The target is the transcription regulator AsnC/Lrp ligand binding domain-containing protein from Candidatus Bathyarchaeota archaeon.

Target sequence: MRAYILVDIQPGRESDILTHLATVEGIVYADVVHGAFDLVVVLEGDPETIDKTIMRIRRLPYVKKTESMLSFHPTSWEELSYELSSGTMAKSRVERT

Starting antibody Fv, with heavy (HC) and light (LC) chains each numbered sequentially: VH: QVQLVQSGAELKKPGSSVKVSCKASGYTIANSVMNWVKQAPGQGLEWIGRINLIFDEIHYNQDFKDKATLTVDKSTNTAYMELSSLRSEDTAVYYCARRLFTRFQDWGQGTLVTVSS VL: DIQMTQSPSTLSASVGDRVTITCKASENVSNTVSWYQQKPGKAPKLLIYGASNLQTGVPSRFSGSGSGTDFTLTISSLQPDDFATYYCGQKSYYSFTFGQGTKVEVK

The predicted pose of the binder on its target:
Amino acid sequence: MRAYILVDIQPGRESDILTHLATVEGIVYADVVHGAFDLVVVLEGDPETIDKTIMRIRRLPYVKKTESMLSFHPTSWEELSYELSSGTMAKSRVERT
Amino acid sequence: QVQLVQSGAELKKPGSSVKVSCKASGYTIANSVMNWVKQAPGQGLEWIGRINLIFDEIHYNQDFKDKATLTVDKSTNTAYMELSSLRSEDTAVYYCARRLFTRFQDWGQGTLVTVSS
Amino acid sequence: DIQMTQSPSTLSASVGDRVTITCKASENVSNTVSWYQQKPGKAPKLLIYGASNLQTGVPSRFSGSGSGTDFTLTISSLQPDDFATYYCGQKSYYSFTFGQGTKVEVK
Repeated sequence: MRAYILVDIQPGRESDILTHLATVEGIVYADVVHGAFDLVVVLEGDPETIDKTIMRIRRLPYVKKTESMLSFHPTSWEELSYELSSGTMAKSRVERT
Repeated sequence: QVQLVQSGAELKKPGSSVKVSCKASGYTIANSVMNWVKQAPGQGLEWIGRINLIFDEIHYNQDFKDKATLTVDKSTNTAYMELSSLRSEDTAVYYCARRLFTRFQDWGQGTLVTVSS
Repeated sequence: DIQMTQSPSTLSASVGDRVTITCKASENVSNTVSWYQQKPGKAPKLLIYGASNLQTGVPSRFSGSGSGTDFTLTISSLQPDDFATYYCGQKSYYSFTFGQGTKVEVK
């Protein structure tokens, strides 16, 4: 099961919070974004470990607010994004950074 | 600049113990997850366990839970792995590695532990 | 525990060859797979994380693909520096498992 956690943090603490997020056992990826939220955090696990992971994220320093989006069906637009990202487009983005 | 510097090679007798150190620089060890990996001569990599001080958790590979003990000294920014009741099959290079998300980002240089009578 | 079955165990190749190494997980692991290169007497070095993301400083001839149970490391055009042993690794909530390794050697 996959979950997307939108995280709002104290301004200017993006790199500090990424360091903390990297230690959380249920987190597989996190990215700094622009918009209503500051971070997107990707979780993988069963429902119990995802819930545990969400609670741990909320207790990290600098975290103000979280919103959770749970994916129970992996055949969504996410599989399409993976196929587009794993091809030439994904390789090109990595090379330019 | 993250660096992990391990203690030097050890020659030990069967039945004794050894404590391998891994000194971190460039980051605070208490805010990360330290992993330990075994590589026996001519063999592959085998995960021993990890210590996460943020959540006060230690996870061991089942094969090592009665062999290895993981600790951290926050004041010296140093992780330790103690191997007890040494046997010849414990002869290996032991690595420390810093985990970020799902990957081992930074590795120590390795510590050879040789167990011989 | 999750098992990672890596194949082949040994691969003979020439400079310029396209090299493909596979890892199969015993159950669905999503994209929690990373790839490592190790040369004799050296620590492993991270190449790929999250199944497909190239680590900074790793040449673009290395790529990773897969999701779920089947994962692939590809070297598009083998260079002399690429003769080494390669490992996949999988992180779960409570553990970590390496594949048994693939030695890429001179044909």

All structures and binding changes here are computed predictions rather than measurements.

## Variant 1

Is the HC N31D + HC I54Y + LC S30G variant predicted to bind worse? No, better, and it becomes the template for further substitutions.

HC I54 rests on target T23, whereas the tyrosine reaches target H20 and L60, plausible partners for an aromatic ring. HC D31 settles against target T19, while LC G30 gives up the serine's hydrogen bonds to target R2 and E44. No single substitution can claim the gain.

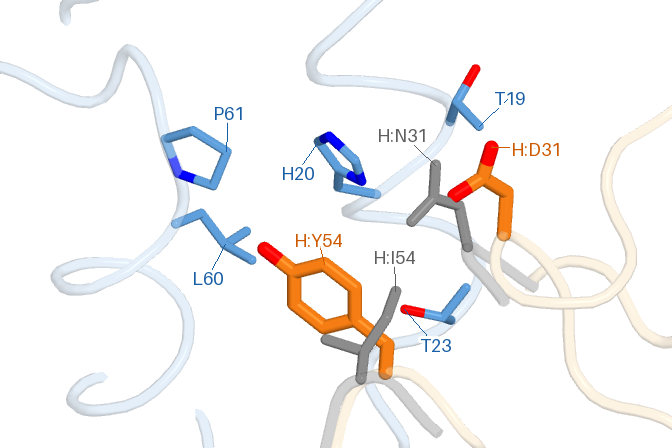
HC I54Y and HC N31D, with old side chains gray, new ones orange, and target T19, H20, T23, L60 and P61 blue. Here and below, any dashes link polar atoms that lie close in one sampled model; only those that persist from model to model count as bonds in the text.

## Variant 2

Is predicted binding worse or better with HC V33H + LC N28Q? Worse, so the template stays.

The histidine still touches target T23, but HC N52 loses its hydrogen bonds to target T23 and E25, and HC H59 leaves E25. The larger ring may crowd its neighbors. LC Q28 loses only a glancing contact.

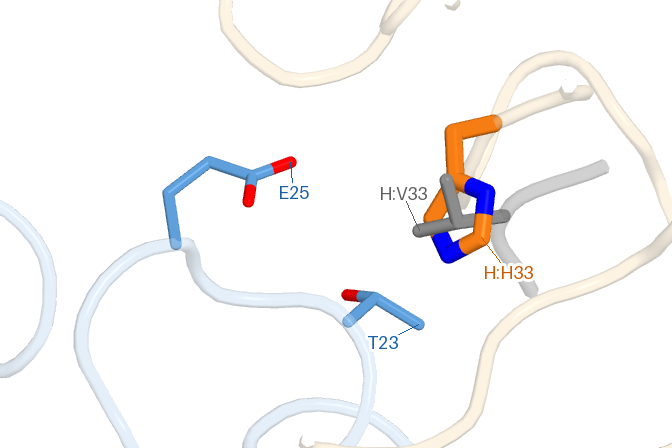
HC V33H beside target T23 and E25.

## Variant 3

Good or bad for modelled binding: HC S32D + LC E27D? Very bad.

HC D32 presses on target T23, which the serine only grazes, and the same HC N52 and HC H59 contacts disappear. LC position 27 stays off the target. The arrangement around target T23 seems easily disturbed.

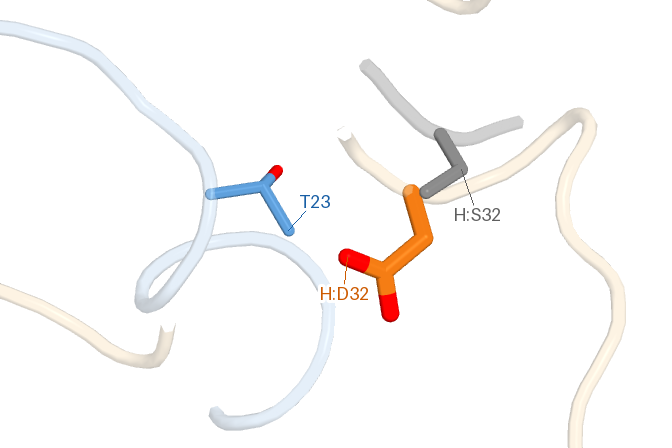
HC S32D beside target T23.

## Variant 4

With HC D31S + LC Y93A, is predicted binding tightened or loosened? Greatly loosened, by the look of it.

In the template, HC D31 touches target T19, while LC Y93 lies across target E25, G26, T49 and K52 and hydrogen-bonds to R56. Alanine could hardly cover that surface, though this variant cannot be placed reliably enough to check.

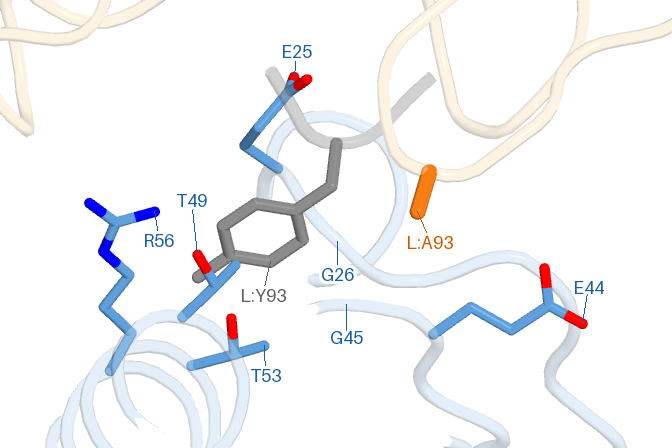
LC Y93A with target E25, G26, T49 and R56 nearby.

## Variant 5

Does LC N53T + LC S92T make this a weaker binder in the prediction? No, binding is about unchanged.

Neither position holds a steady contact with the target before or after, and neither substitution is kept.

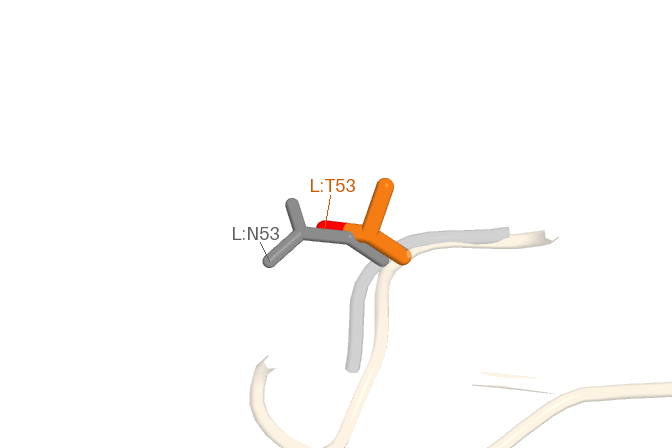
LC N53T, with no target residue close enough to draw.

## Variant 6

Is the HC V33L + HC L100I + LC Y94H variant expected to bind worse? Yes, much worse.

HC L33 stays against target T23, but HC I100 loses target A22, perhaps because isoleucine branches nearer the backbone. LC H94 loses faint contacts with target T49 and K52. Although HC Y54 and HC F55 now touch target T23, hydrogen bonds from HC N52 to target E25 and HC R99 to target A22 vanish.

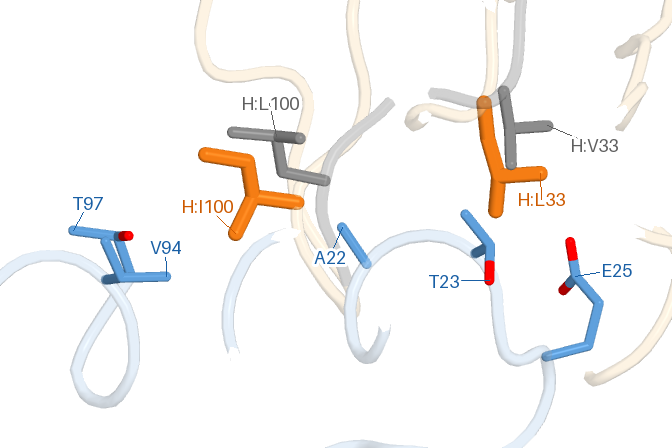
HC V33L and HC L100I near target A22, T23 and E25.

## Variant 7

Is computed binding worse or better with HC L53V + LC N53T? Better, and both join the template.

Neither site steadily touches the target, and hydrogen bonds from HC R99 to target A22 and LC Y93 to target R56 are lost, so contacts don't explain the gain. The neutral pair in variant 5 includes LC N53T, hinting that the valine matters more.

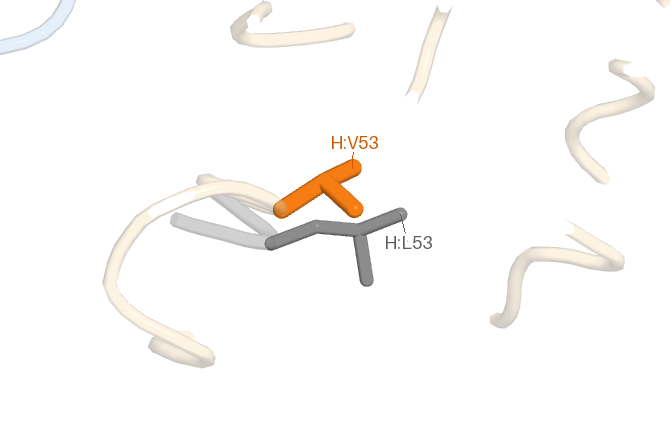
HC L53V, with no target residue within drawing range.

## Variant 8

Good or bad for predicted binding: HC N52T + LC Y93S? Bad, by a wide margin.

No trustworthy arrangement of the complex emerges. Threonine may be too short to link the target's T23 backbone and E25 as HC N52 does, and serine lacks the broad ring of LC Y93. Either loss could be responsible.

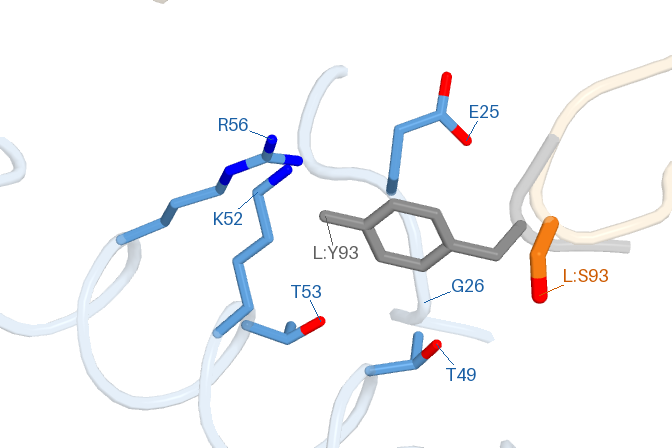
LC Y93S facing target E25, G26, T49 and K52.

## Variant 9

With HC D31N + HC R103Y, is modelled binding tightened or loosened? Seemingly neither, and the template stands.

HC D31 now only brushes target T19, H20 and T23, as does asparagine, so its charge appears dispensable. HC position 103 makes no lasting contact either way.

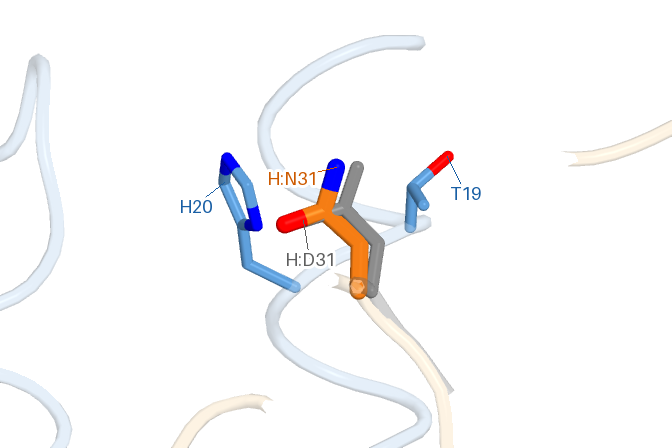
HC D31N near target T19 and H20.

## Variant 10

Does HC T102S + LC Y93F weaken predicted binding? Yes, severely.

HC T102, which rests on target V28, loses a methyl group, and LC Y93 loses its hydroxyl. These look like mild changes, yet the binder's placement becomes uncertain, leaving no dependable contacts to show which matters.

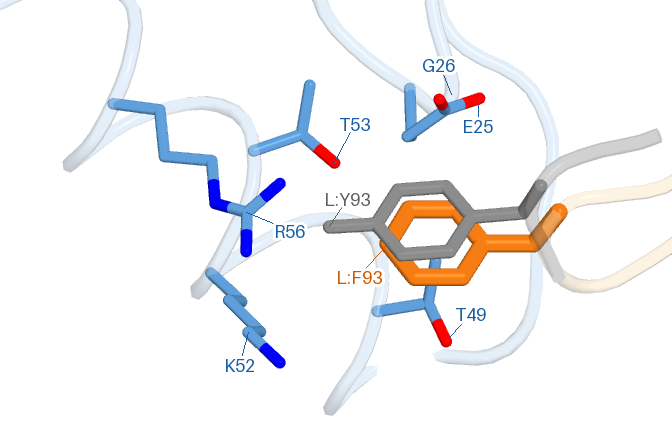
LC Y93F facing target E25, G26, T49 and K52.

## Variant 11

Is the LC N28K + LC N31T variant predicted to bind worse? No, better, and it becomes the template.

LC N31 only skims target R2 and V28, whereas threonine hydrogen-bonds to target E44 through both backbone and side chain. A carboxylate welcomes such paired donors, making this the likelier explanation, although LC K28 could help without touching the target.

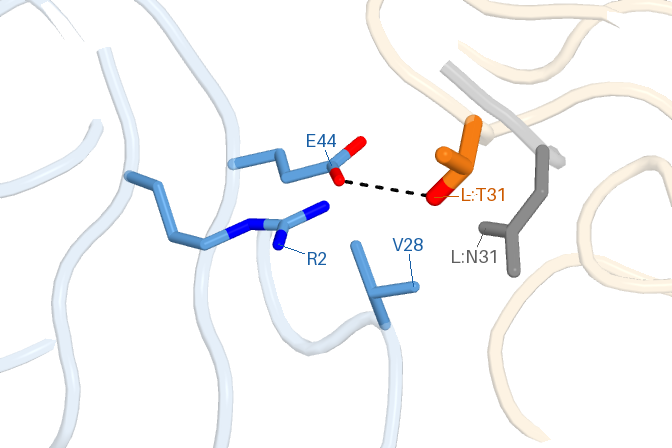
LC N31T among target R2, V28 and E44.

## Variant 12

Is binding expected to be worse or better with HC Y54H + LC Y94A? Far worse.

HC Y54 covers target H20, T23 and L60, while the smaller histidine scarcely reaches L60. Alanine removes the hydrogen bond that LC Y94 makes to target K52 in this template. Both losses probably outweigh a new contact between HC F101 and target Y29.

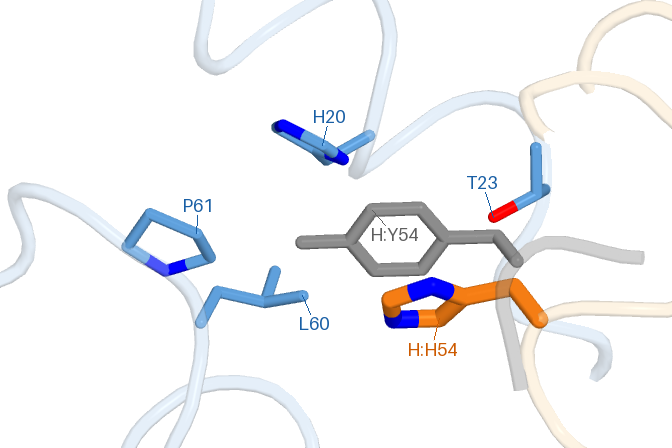
HC Y54H beside target H20, T23, L60 and P61.

## Variant 13

Good or bad for computed binding: HC Y54R + HC R99Q? Very bad.

HC R54 hydrogen-bonds to target H20 and T23 but abandons L60. The neutral HC Q99 loses the arginine's salt bridge to target E25 and its hydrogen bond to the T23 backbone, probably a heavy cost. LC T31 and LC Y94 also lose hydrogen bonds.

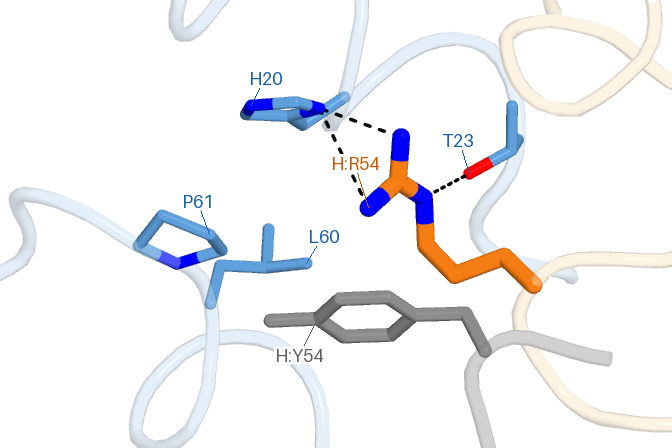
HC Y54R beside target H20, T23, L60 and P61.

## Variant 14

With HC T102F + LC T31K + LC Y93S, is predicted binding tightened or loosened? Sharply loosened, it appears.

The substitutions replace partners of target V28, E44 and the patch around G26 all at once. The resulting complex is too uncertain to assign blame.

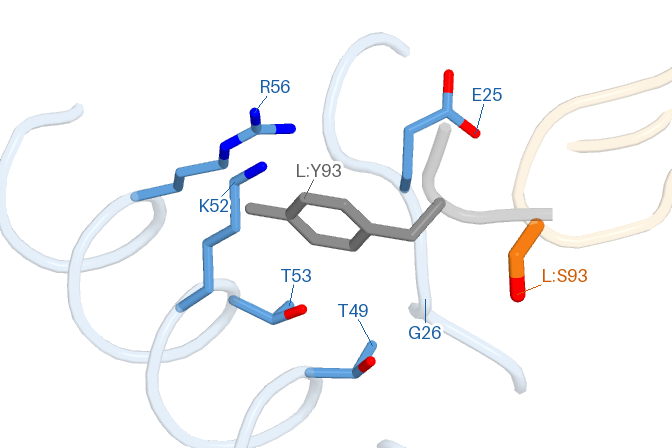
LC Y93S near target E25, G26, T49 and K52.

## Variant 15

Does HC Y54N + LC V29N + LC T31K make for a weaker predicted binder? Yes, weaker.

HC N54 trades the ring's packing for a hydrogen bond to target T23. LC K31 loses the threonine's bonds to target E44 and, despite its charge, forms no salt bridge. LC position 29 still just grazes E44, and a new backbone bond to it from LC G30 apparently cannot compensate.

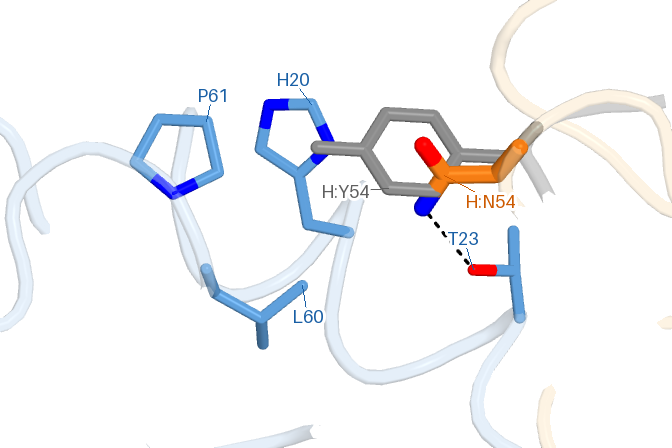
HC Y54N beside target H20, T23, L60 and P61.

## Variant 16

Is the LC K28T + LC Y93R + LC Y94E variant expected to bind worse? Yes, far worse.

LC R93 gains a salt bridge to target D46 and keeps T49, but leaves E25, G26 and K52. LC E94 loses the tyrosine's bond to target K52, and LC T28 makes no contact. HC N52 and HC H59 also release target E25. Charge seems a poor replacement for the tyrosines' fit.

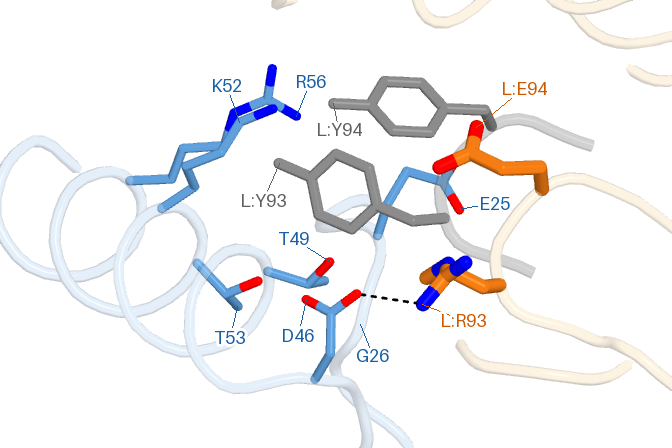
LC Y93R and LC Y94E near target E25, G26, D46, T49 and K52.

## What this target wants

The best design is variant 11, predicted to bind far better than the start. It carries HC N31D + HC L53V + HC I54Y + LC N28K + LC S30G + LC N31T + LC N53T.

Its sequence: VH: QVQLVQSGAELKKPGSSVKVSCKASGYTIADSVMNWVKQAPGQGLEWIGRINVYFDEIHYNQDFKDKATLTVDKSTNTAYMELSSLRSEDTAVYYCARRLFTRFQDWGQGTLVTVSS VL: DIQMTQSPSTLSASVGDRVTITCKASEKVGTTVSWYQQKPGKAPKLLIYGASTLQTGVPSRFSGSGSGTDFTLTISSLQPDDFATYYCGQKSYYSFTFGQGTKVEVK

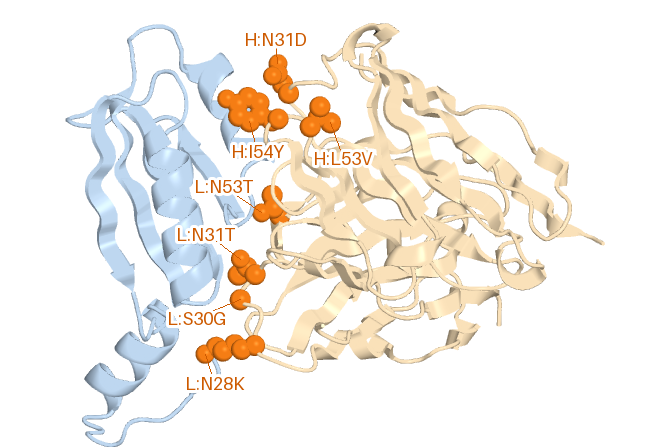
The final complex, target pale blue and binder pale orange, with side chains that differ from the start as orange spheres.

The predictions favor surrounding target E25 with positive charges from HC R50, HC R99 and LC K91, plus a hydrogen bond from HC N52. Alongside, HC F101 spreads its ring over target L21, A22, I27, V28 and A30, flanked by HC L100 and HC T102, while HC F55 and HC E57 hold target R56.

They also favor tyrosines at the interface: HC Y54 against target H20, T23 and L60, LC Y93 across target E25, G26, T49 and K52, and LC Y94 bonding to K52. Target E44 appears to suit a small hydrogen-bond donor, LC T31.

The changes to avoid are extra bulk at HC positions 32 and 33, and trading those tyrosines for smaller or charged residues. Every variant that replaces LC Y93 is predicted to bind far worse, even with phenylalanine, although each also carries other substitutions.